The target is an ATPase from a Bacteroidota bacterium, possibly a single domain of it.

Target sequence: MGTIKQEHFIKAPAEDIYNALVNPFAIELWSGYPARMSEEEGSEFEIWEGDIAGRNLKFEKNRMIQQEWYFGEQEESSVVTIWLYKEKKGTRIKLEHTHVPDSEMEEMEKGWKRYYFDALKHYFEE

Starting minibinder: SEEAELLAVTEMLEADPEGAEFRRQGLPLPPRTPELLQELEAPPNSDALIERFRAAHRAYMESQFPGLAEFRRRLREGR

Here is the predicted structure of the unmutated complex.
């Protein structure tokens, strides 16, 4: 089990980025595929038609989202936390994803950058 | 191209009252409009137009992020 930590910067207000993470229609636009999502603690979600599924744990409006991501057989919950820090020309984003299976670490690290945050950046900056 | 089709369908979507409302639900910013648009046959109703938009958008995203299908397959295998 490992922990992924990443930092990204997107030229958009934190409020807009937060909405893009919790609004299922916005998620479809930046991810390319239908999503199920709500800004409700305890609610289950699906991204990429269920290829990612999990449960929302905590929300701090415009500042933080925390989710459990479901992996197959796991003894400990895999937790994703995304923090948004407002800066003068955009938003700094910090990711922490704990308890990632060792066999998934390399691919998940690349996927967070390429298909999640690069896609989100493309959505706001193109 | 996928980009040209997406932009053409987006223009039609914004001109349709139900399509425009659908699009506003998730967009924090308006999309860019190119100087030239691909000419497309108009879908028969708002629901068909919205589905055409979803398909064009998906094709565009897949063209911009090659490898997405393989990444998604690996995610399913990890569940």
């Amino acid at each position: 089990m490992g922990t992924i930590k990443q930092e990204h910067f997107i030229k958009a207000p934190a409020e807009d980025i937060y909405n893009a993470l919790v609004n299922p229609f916005a998620i479809e636009l930046w991810s390319g595929y239908p999503a199920r999502m709500s800004e409700e603690e305890g609610s289950e979600f699906e991204i990429w038609e269920g290829d990612i599924a999990g449960r929302n744990l905590k929300f701090e409006k415009n500042r933080m989202i925390q989710q459990e991501w479901y992996f197959g057989e796991q003894e400990e919950s895999s937790v994703v936390t995304i923090w948004l820090y407002k800066e003068k020309k955009g938003t700094r984003i910090k990711l922490e994803h704990t308890h990632v299976p060792d066999s998934e670490m390399e691919e998940m690290e690349k996927g967070w950058k390429r298909y999640y945050f690069d896609a989100l950046k493309h959505y706001f900056e193109e | 191209s996928e980009e040209a089709e997406l932009l053409a369908v987006t223009e039609m979507l914004e001109a349709d009252p139900e399509g425009a409302e659908f699009r506003r639900q998730g967009l924090p910013l308006p999309p860019r409009t190119p100087e030239l648009l691909q000419e497309l046959e108009a879908p028969p109703n708002s629901d068909a137009l919205i589905e055409r938009f979803r398909a064009a958008h998906r094709a565009y995203m897949e063209s911009q992020f090659p490898g997405l299908a393989e990444f998604r397959r690996r995610l399913r295998e990890g569940r």

All structures and shifts in binding described here come from computation, not measurement.

Trial 1. Does changing binder proline 30 to arginine improve, impair or maintain binding?

Result: It likely maintains binding. Pro30 has no steady contact, and Arg30 only grazes target Tyr123 and Glu126, apparently too lightly to matter. The starting binder remains the best design so far.

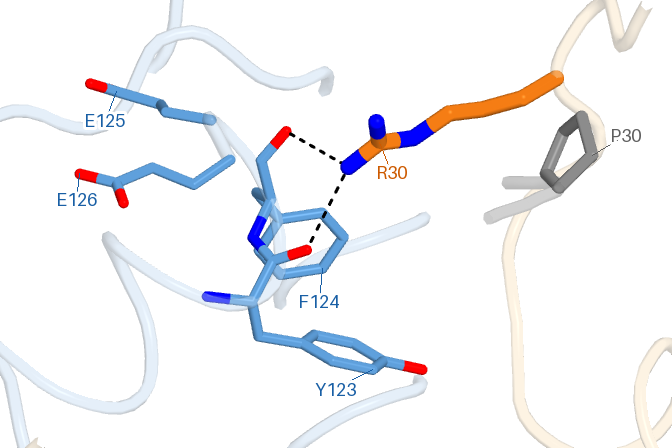
Proline 30 to arginine near target Tyr123 and Glu126, with the old side chain gray, the new one orange and target residues blue. Only one of the repeated predictions is pictured each time, with dashes for its possible hydrogen bonds; the description keeps to bonds found in a majority of the models.

Trial 2. After changing glutamine 64 to tyrosine, phenylalanine 71 to methionine and arginine 74 to glutamine, how well does this binder bind?

Result: Probably less well, so the changes are dropped. No reliable pose emerges. Possible costs include Gln64's contacts with target Arg114 and His122, Phe71's packing against target Trp48 and Tyr115, and Arg74's salt bridge to target Glu107.

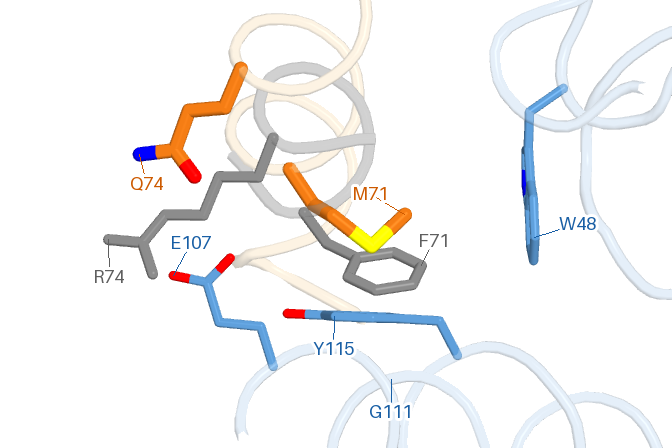
Phenylalanine 71 to methionine and arginine 74 to glutamine, near target Trp48, Glu107 and Tyr115.

Trial 3. What's the binding verdict on arginine 23 to phenylalanine, phenylalanine 65 to serine and arginine 74 to tyrosine?

Result: Unfavorable, with far weaker predicted binding, and none is kept. The variant's placement is uncertain, but small, polar serine presumably cannot replace Phe65's ring against target Arg114, Tyr115, Asp118, Ala119 and His122. Tyrosine also lacks Arg74's charge.

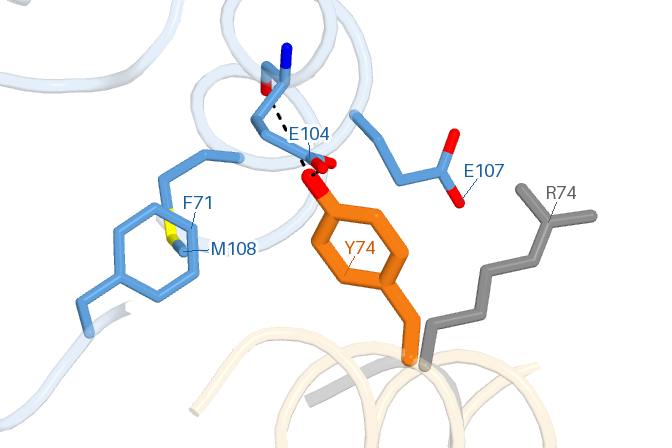
Arginine 74 to tyrosine, near target Glu104, Glu107 and Met108.

Trial 4. What do arginine 54 to methionine, leucine 75 to asparagine and arginine 79 to glutamate do to the interaction?

Result: They are predicted to loosen it greatly and are discarded. With no dependable pose, the causes are inferred: Arg54's salt bridge to target Glu28 goes, a polar group replaces Leu75 against target Trp48 and Ile52, and Glu79 may repel target Asp51.

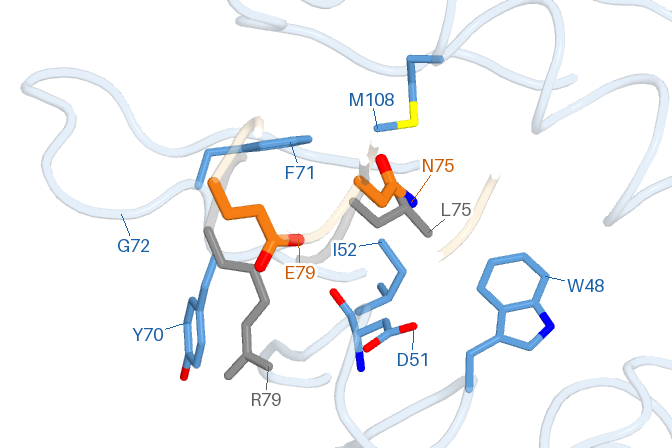
Arginine 79 to glutamate and leucine 75 to asparagine, near target Trp48, Asp51 and Ile52.

Trial 5. Should methionine 61 to phenylalanine be avoided?

Result: In this design, yes: predicted binding drops, so methionine stays. Met61 rests against target Gly32, where a rigid ring may fit less easily, though the variant cannot be placed with confidence.

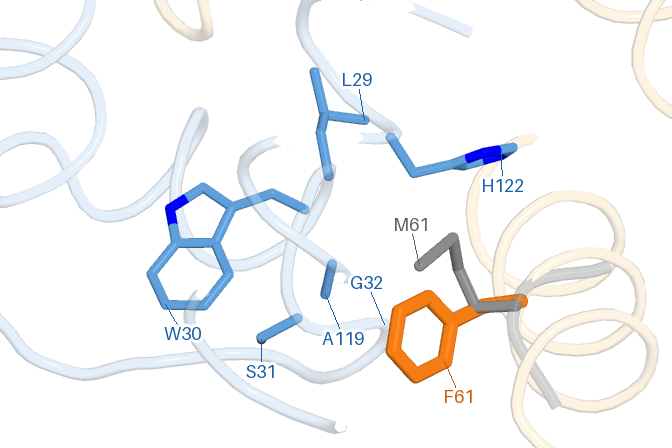
Methionine 61 to phenylalanine, near target Ser31, Gly32 and Ala119.

Trial 6. Does proline 66 to tyrosine improve, impair or maintain binding?

Result: It likely impairs binding, so proline stays. Pro66's backbone hydrogen-bonds to target Tyr115, and its rigidity may shape the loop for that bond. Tyrosine's contacts remain unresolved.

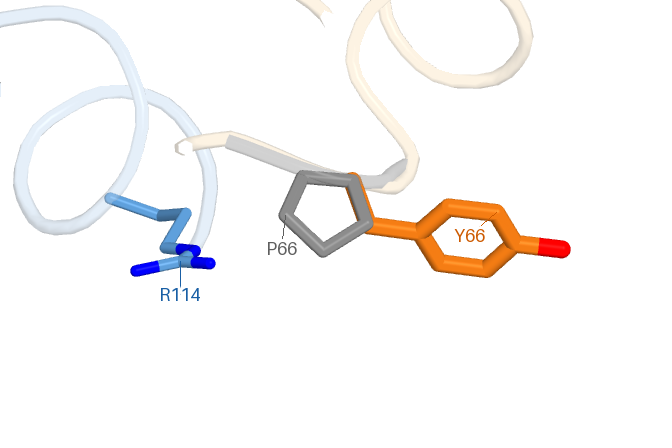
Proline 66 to tyrosine, near target Arg114.

Trial 7. After changing proline 34 to valine, how well does this binder bind?

Result: Probably better than before, making this the best design so far. Neither residue steadily touches the target, so the effect seems indirect, perhaps through removing proline from helix 3. Binder Leu13 gains contact with target Phe25, and binder Glu18 with target Asn23 and Pro24, while binder Gln25 and Leu27 lose contacts.

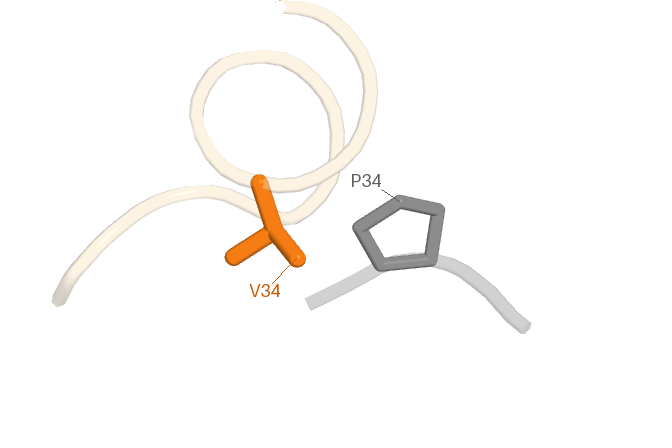
Proline 34 to valine, with the old binder laid onto the new pose and no target residue close enough to draw.

Trial 8. What's the binding verdict on glutamate 18 to serine, arginine 54 to leucine and glutamate 62 to lysine?

Result: Unfavorable, with weaker predicted binding, and the set is dropped. The pose shifts, and Ser18 loses touch with target Asn23 and Pro24. Position 54 trades its salt bridge to target Glu28 for packing against target Leu29, and Lys62 lacks the hydrogen bond to target Tyr33. These polar losses may outweigh contacts gained elsewhere.

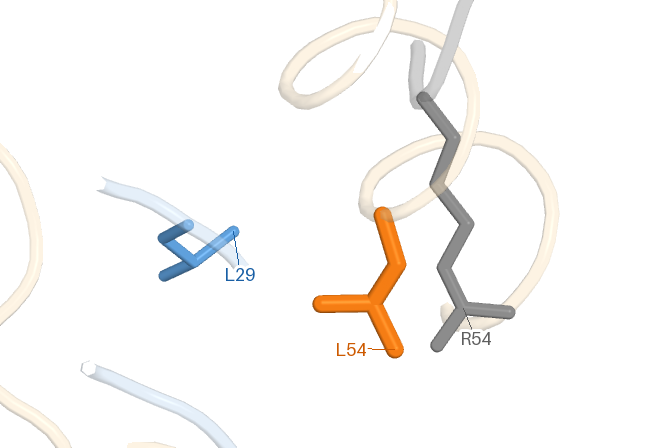
Arginine 54 to leucine near target Leu29, with the old binder laid onto the new pose.

Trial 9. What do phenylalanine 53 to isoleucine, leucine 68 to tyrosine and leucine 75 to glycine do to the interaction?

Result: They are expected to loosen it severely and are not kept. No trustworthy pose is found. Tyrosine may crowd Leu68's place among target Tyr33, Trp48 and Tyr115, while glycine removes Leu75's packing and may destabilize helix 5.

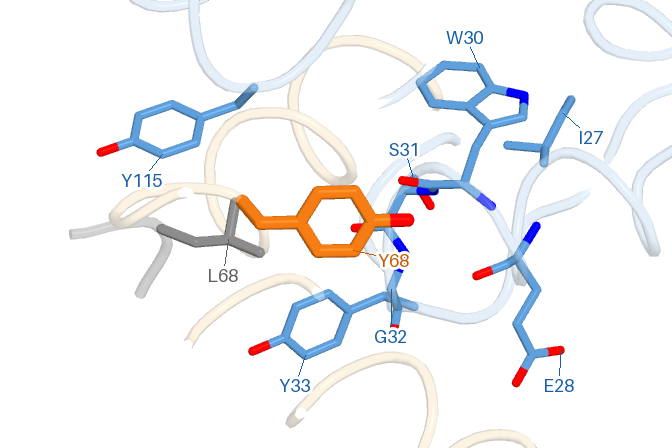
Leucine 68 to tyrosine near target Tyr33 and Tyr115, with the variant laid onto the earlier pose.

Trial 10. Should leucine 29 to isoleucine, methionine 61 to glutamine and arginine 79 to lysine be avoided?

Result: Not necessarily; the set is predicted to be neutral, though it is not carried forward. Gln61 adds a hydrogen bond to target Trp30's backbone, Lys79 keeps a positive charge beside target Asp51, and Ile29 loses a faint contact. Small gains and losses may cancel.

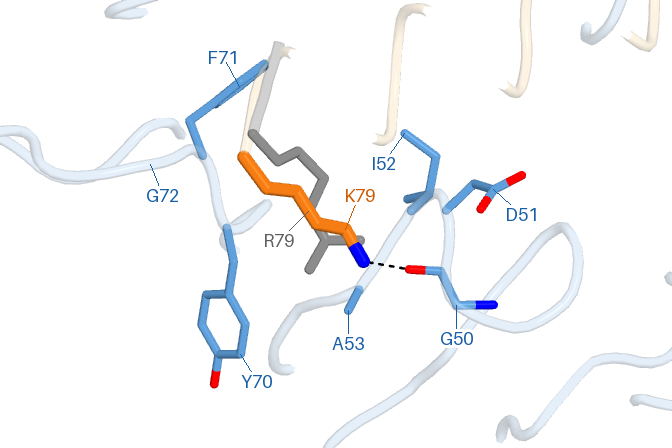
Arginine 79 to lysine, near target Gly50 and Asp51.

Trial 11. Do glycine 19 to alanine, phenylalanine 22 to leucine and arginine 76 to histidine improve, impair or maintain binding?

Result: They likely impair it greatly and are discarded. Leu22 keeps Phe22's partners, but His76 loses the salt bridge to target Asp51, and Ala19 no longer brushes target Phe25. Binder Glu18's hydrogen bond to target Asn23 also disappears, perhaps adding to the cost.

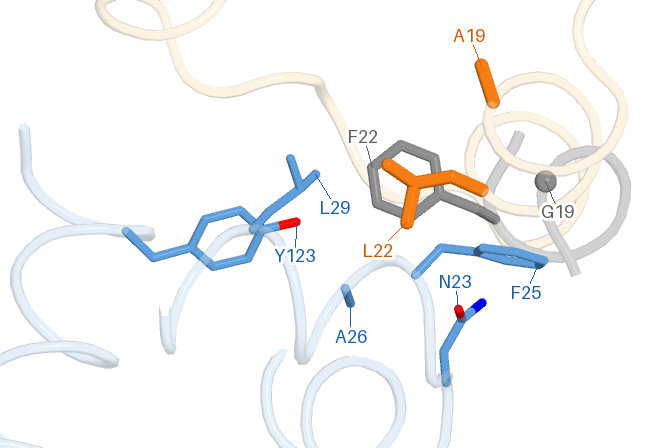
Phenylalanine 22 to leucine and glycine 19 to alanine, near target Phe25, Ala26 and Leu29.

Trial 12. After changing phenylalanine 22, leucine 27 and arginine 54 each to tyrosine, how well does this binder bind?

Result: Probably less well, so none is kept. Tyr22 hydrogen-bonds to target Tyr123 but leaves target Phe25 and Leu29, Tyr27 leaves target Phe124, and Tyr54 cannot form a salt bridge with target Glu28. Lost hydrophobic packing and charge pairing could both contribute.

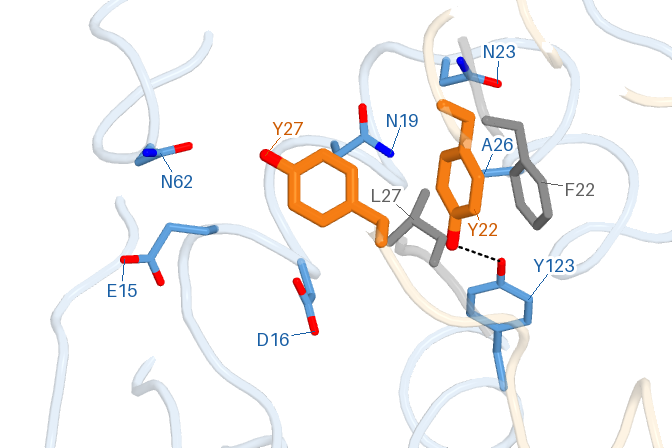
Phenylalanine 22 and leucine 27 to tyrosine, near target Asp16, Asn19 and Tyr123.

Trial 13. What's the binding verdict on histidine 57 to methionine, phenylalanine 65 to isoleucine and glycine 67 to arginine?

Result: Unfavorable, with much weaker computed binding, and all are dropped. The new pose is uncertain. Methionine cannot reproduce His57's hydrogen bonds to the backbone of target Glu28 and Leu29, isoleucine lacks Phe65's broad face, and arginine may strain the loop where Gly67 bonds to target Tyr115.

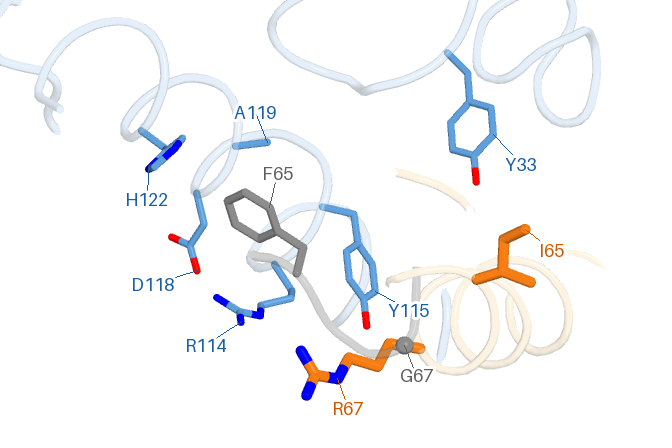
Phenylalanine 65 to isoleucine and glycine 67 to arginine near target Tyr115 and His122, with the variant laid onto the earlier pose.

Trial 14. What do leucine 13 to glutamate, phenylalanine 53 to methionine and arginine 79 to tyrosine do to the interaction?

Result: They are predicted to loosen it sharply and are set aside. No convincing pose shows why, but glutamate seems ill suited to Leu13's place against target Phe25, and Tyr79 removes a positive charge beside target Asp51.

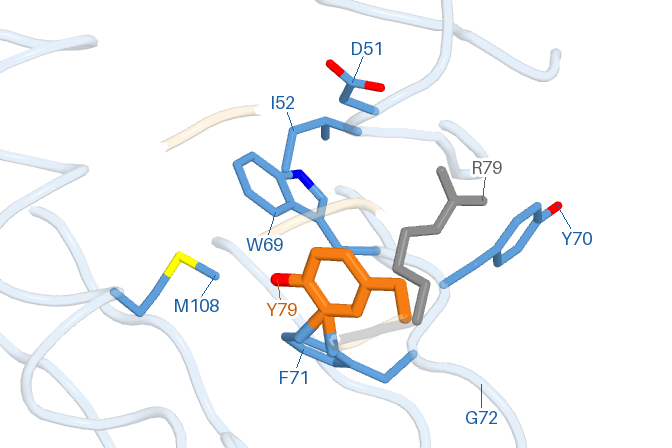
Arginine 79 to tyrosine, near target Asp51 and Ile52.

Trial 15. Should glutamate 41 to tyrosine, methionine 61 to phenylalanine and leucine 68 to isoleucine be avoided?

Result: No, they boost predicted binding, giving the best design so far. Unlike Glu41, Tyr41 reaches target Phe25 and hydrogen-bonds to target Glu28. Phe61 extends beyond target Gly32 to Ser31, Tyr33 and Ala119, while Ile68 loses target Trp48. Binder Val34 and Leu37 gain contacts as Leu13 and Glu18 lose theirs. Phe61 alone fares worse in trial 5, so its value may depend on its surroundings.

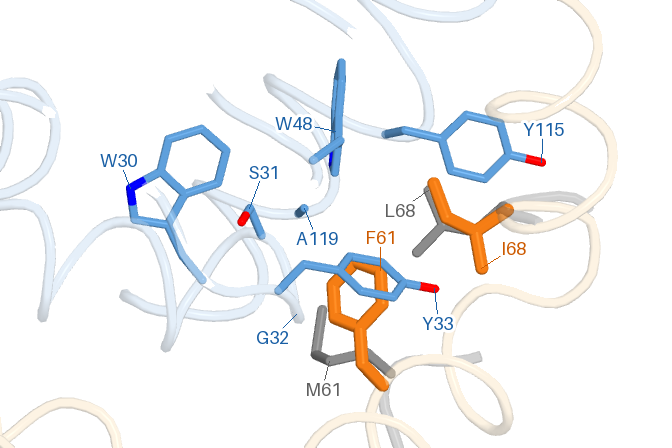
Methionine 61 to phenylalanine and leucine 68 to isoleucine, near target Gly32, Tyr33 and Tyr115.

Trial 16. Do phenylalanine 65 to valine, phenylalanine 71 to glutamate and arginine 76 to asparagine improve, impair or maintain binding?

Result: They likely impair it severely and are not adopted. The variant cannot be reliably placed, but it removes both rings from around target Tyr115 and Arg76's salt bridge to target Asp51, all plausible costs.

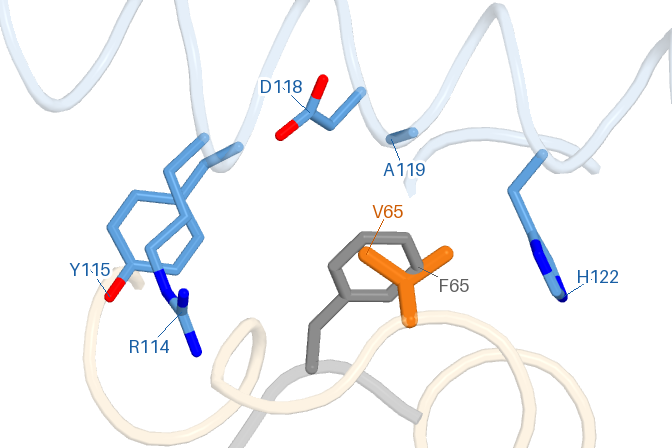
Phenylalanine 65 to valine, near target Tyr115, Asp118 and His122.

Trial 17. After changing proline 30 to arginine, proline 31 to glutamine and isoleucine 68 to valine, how well does this binder bind?

Result: Probably far better than before, and all are kept. Both prolines only skim target Leu29. Arg30 now hydrogen-bonds to the backbone of target His122, Tyr123 and Glu126, Gln31 makes faint contacts, and Val68 regains target Trp48. Arg30 alone is neutral in trial 1, so the other changes may help position it; no single change can take the credit.

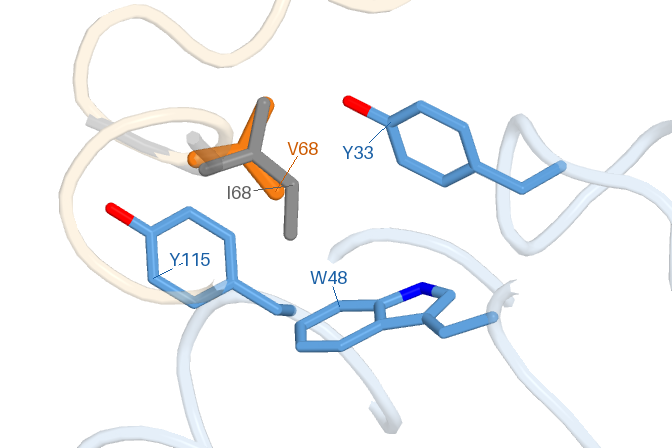
Isoleucine 68 to valine, near target Tyr33, Trp48 and Tyr115.

The best design overall carries Arg30, Gln31, Val34, Tyr41, Phe61 and Val68, and is predicted to bind far better than the start.

Final sequence: SEEAELLAVTEMLEADPEGAEFRRQGLPLRQRTVELLQELYAPPNSDALIERFRAAHRAYFESQFPGVAEFRRRLREGR

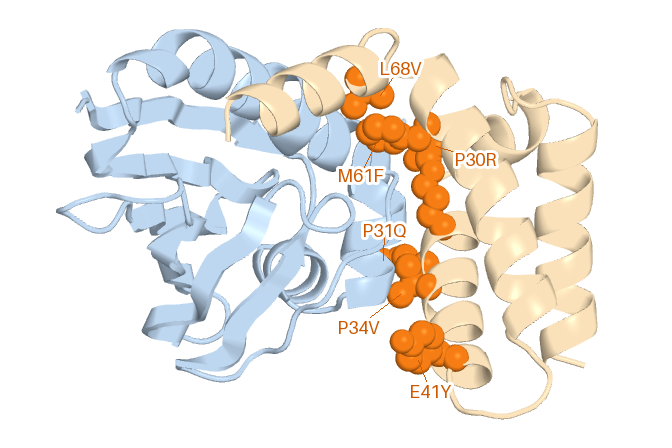
The final complex, with the target pale blue, the binder pale orange and side chains that differ from the start as orange spheres.

The predictions favor a hydrophobic center: binder rings at 65 and 71 around target Tyr115, a compact aliphatic residue at 68, and Leu75 against target Trp48 and Ile52. In the final setting, binder Phe61 covers target Gly32, and binder Val34, Leu37 and Tyr41 cover target Phe25.

Around that center, they favor binder arginines at 54, 58, 72, 74 and 76 facing target Glu28, Glu49, Asp51 and Glu107, with binder His57 and a suitably placed Arg30 bonding to the target's backbone. They disfavor shrinking Phe65, replacing Pro66 with tyrosine, making Leu75 small or polar, and removing salt bridges, although most of that evidence comes from combined changes.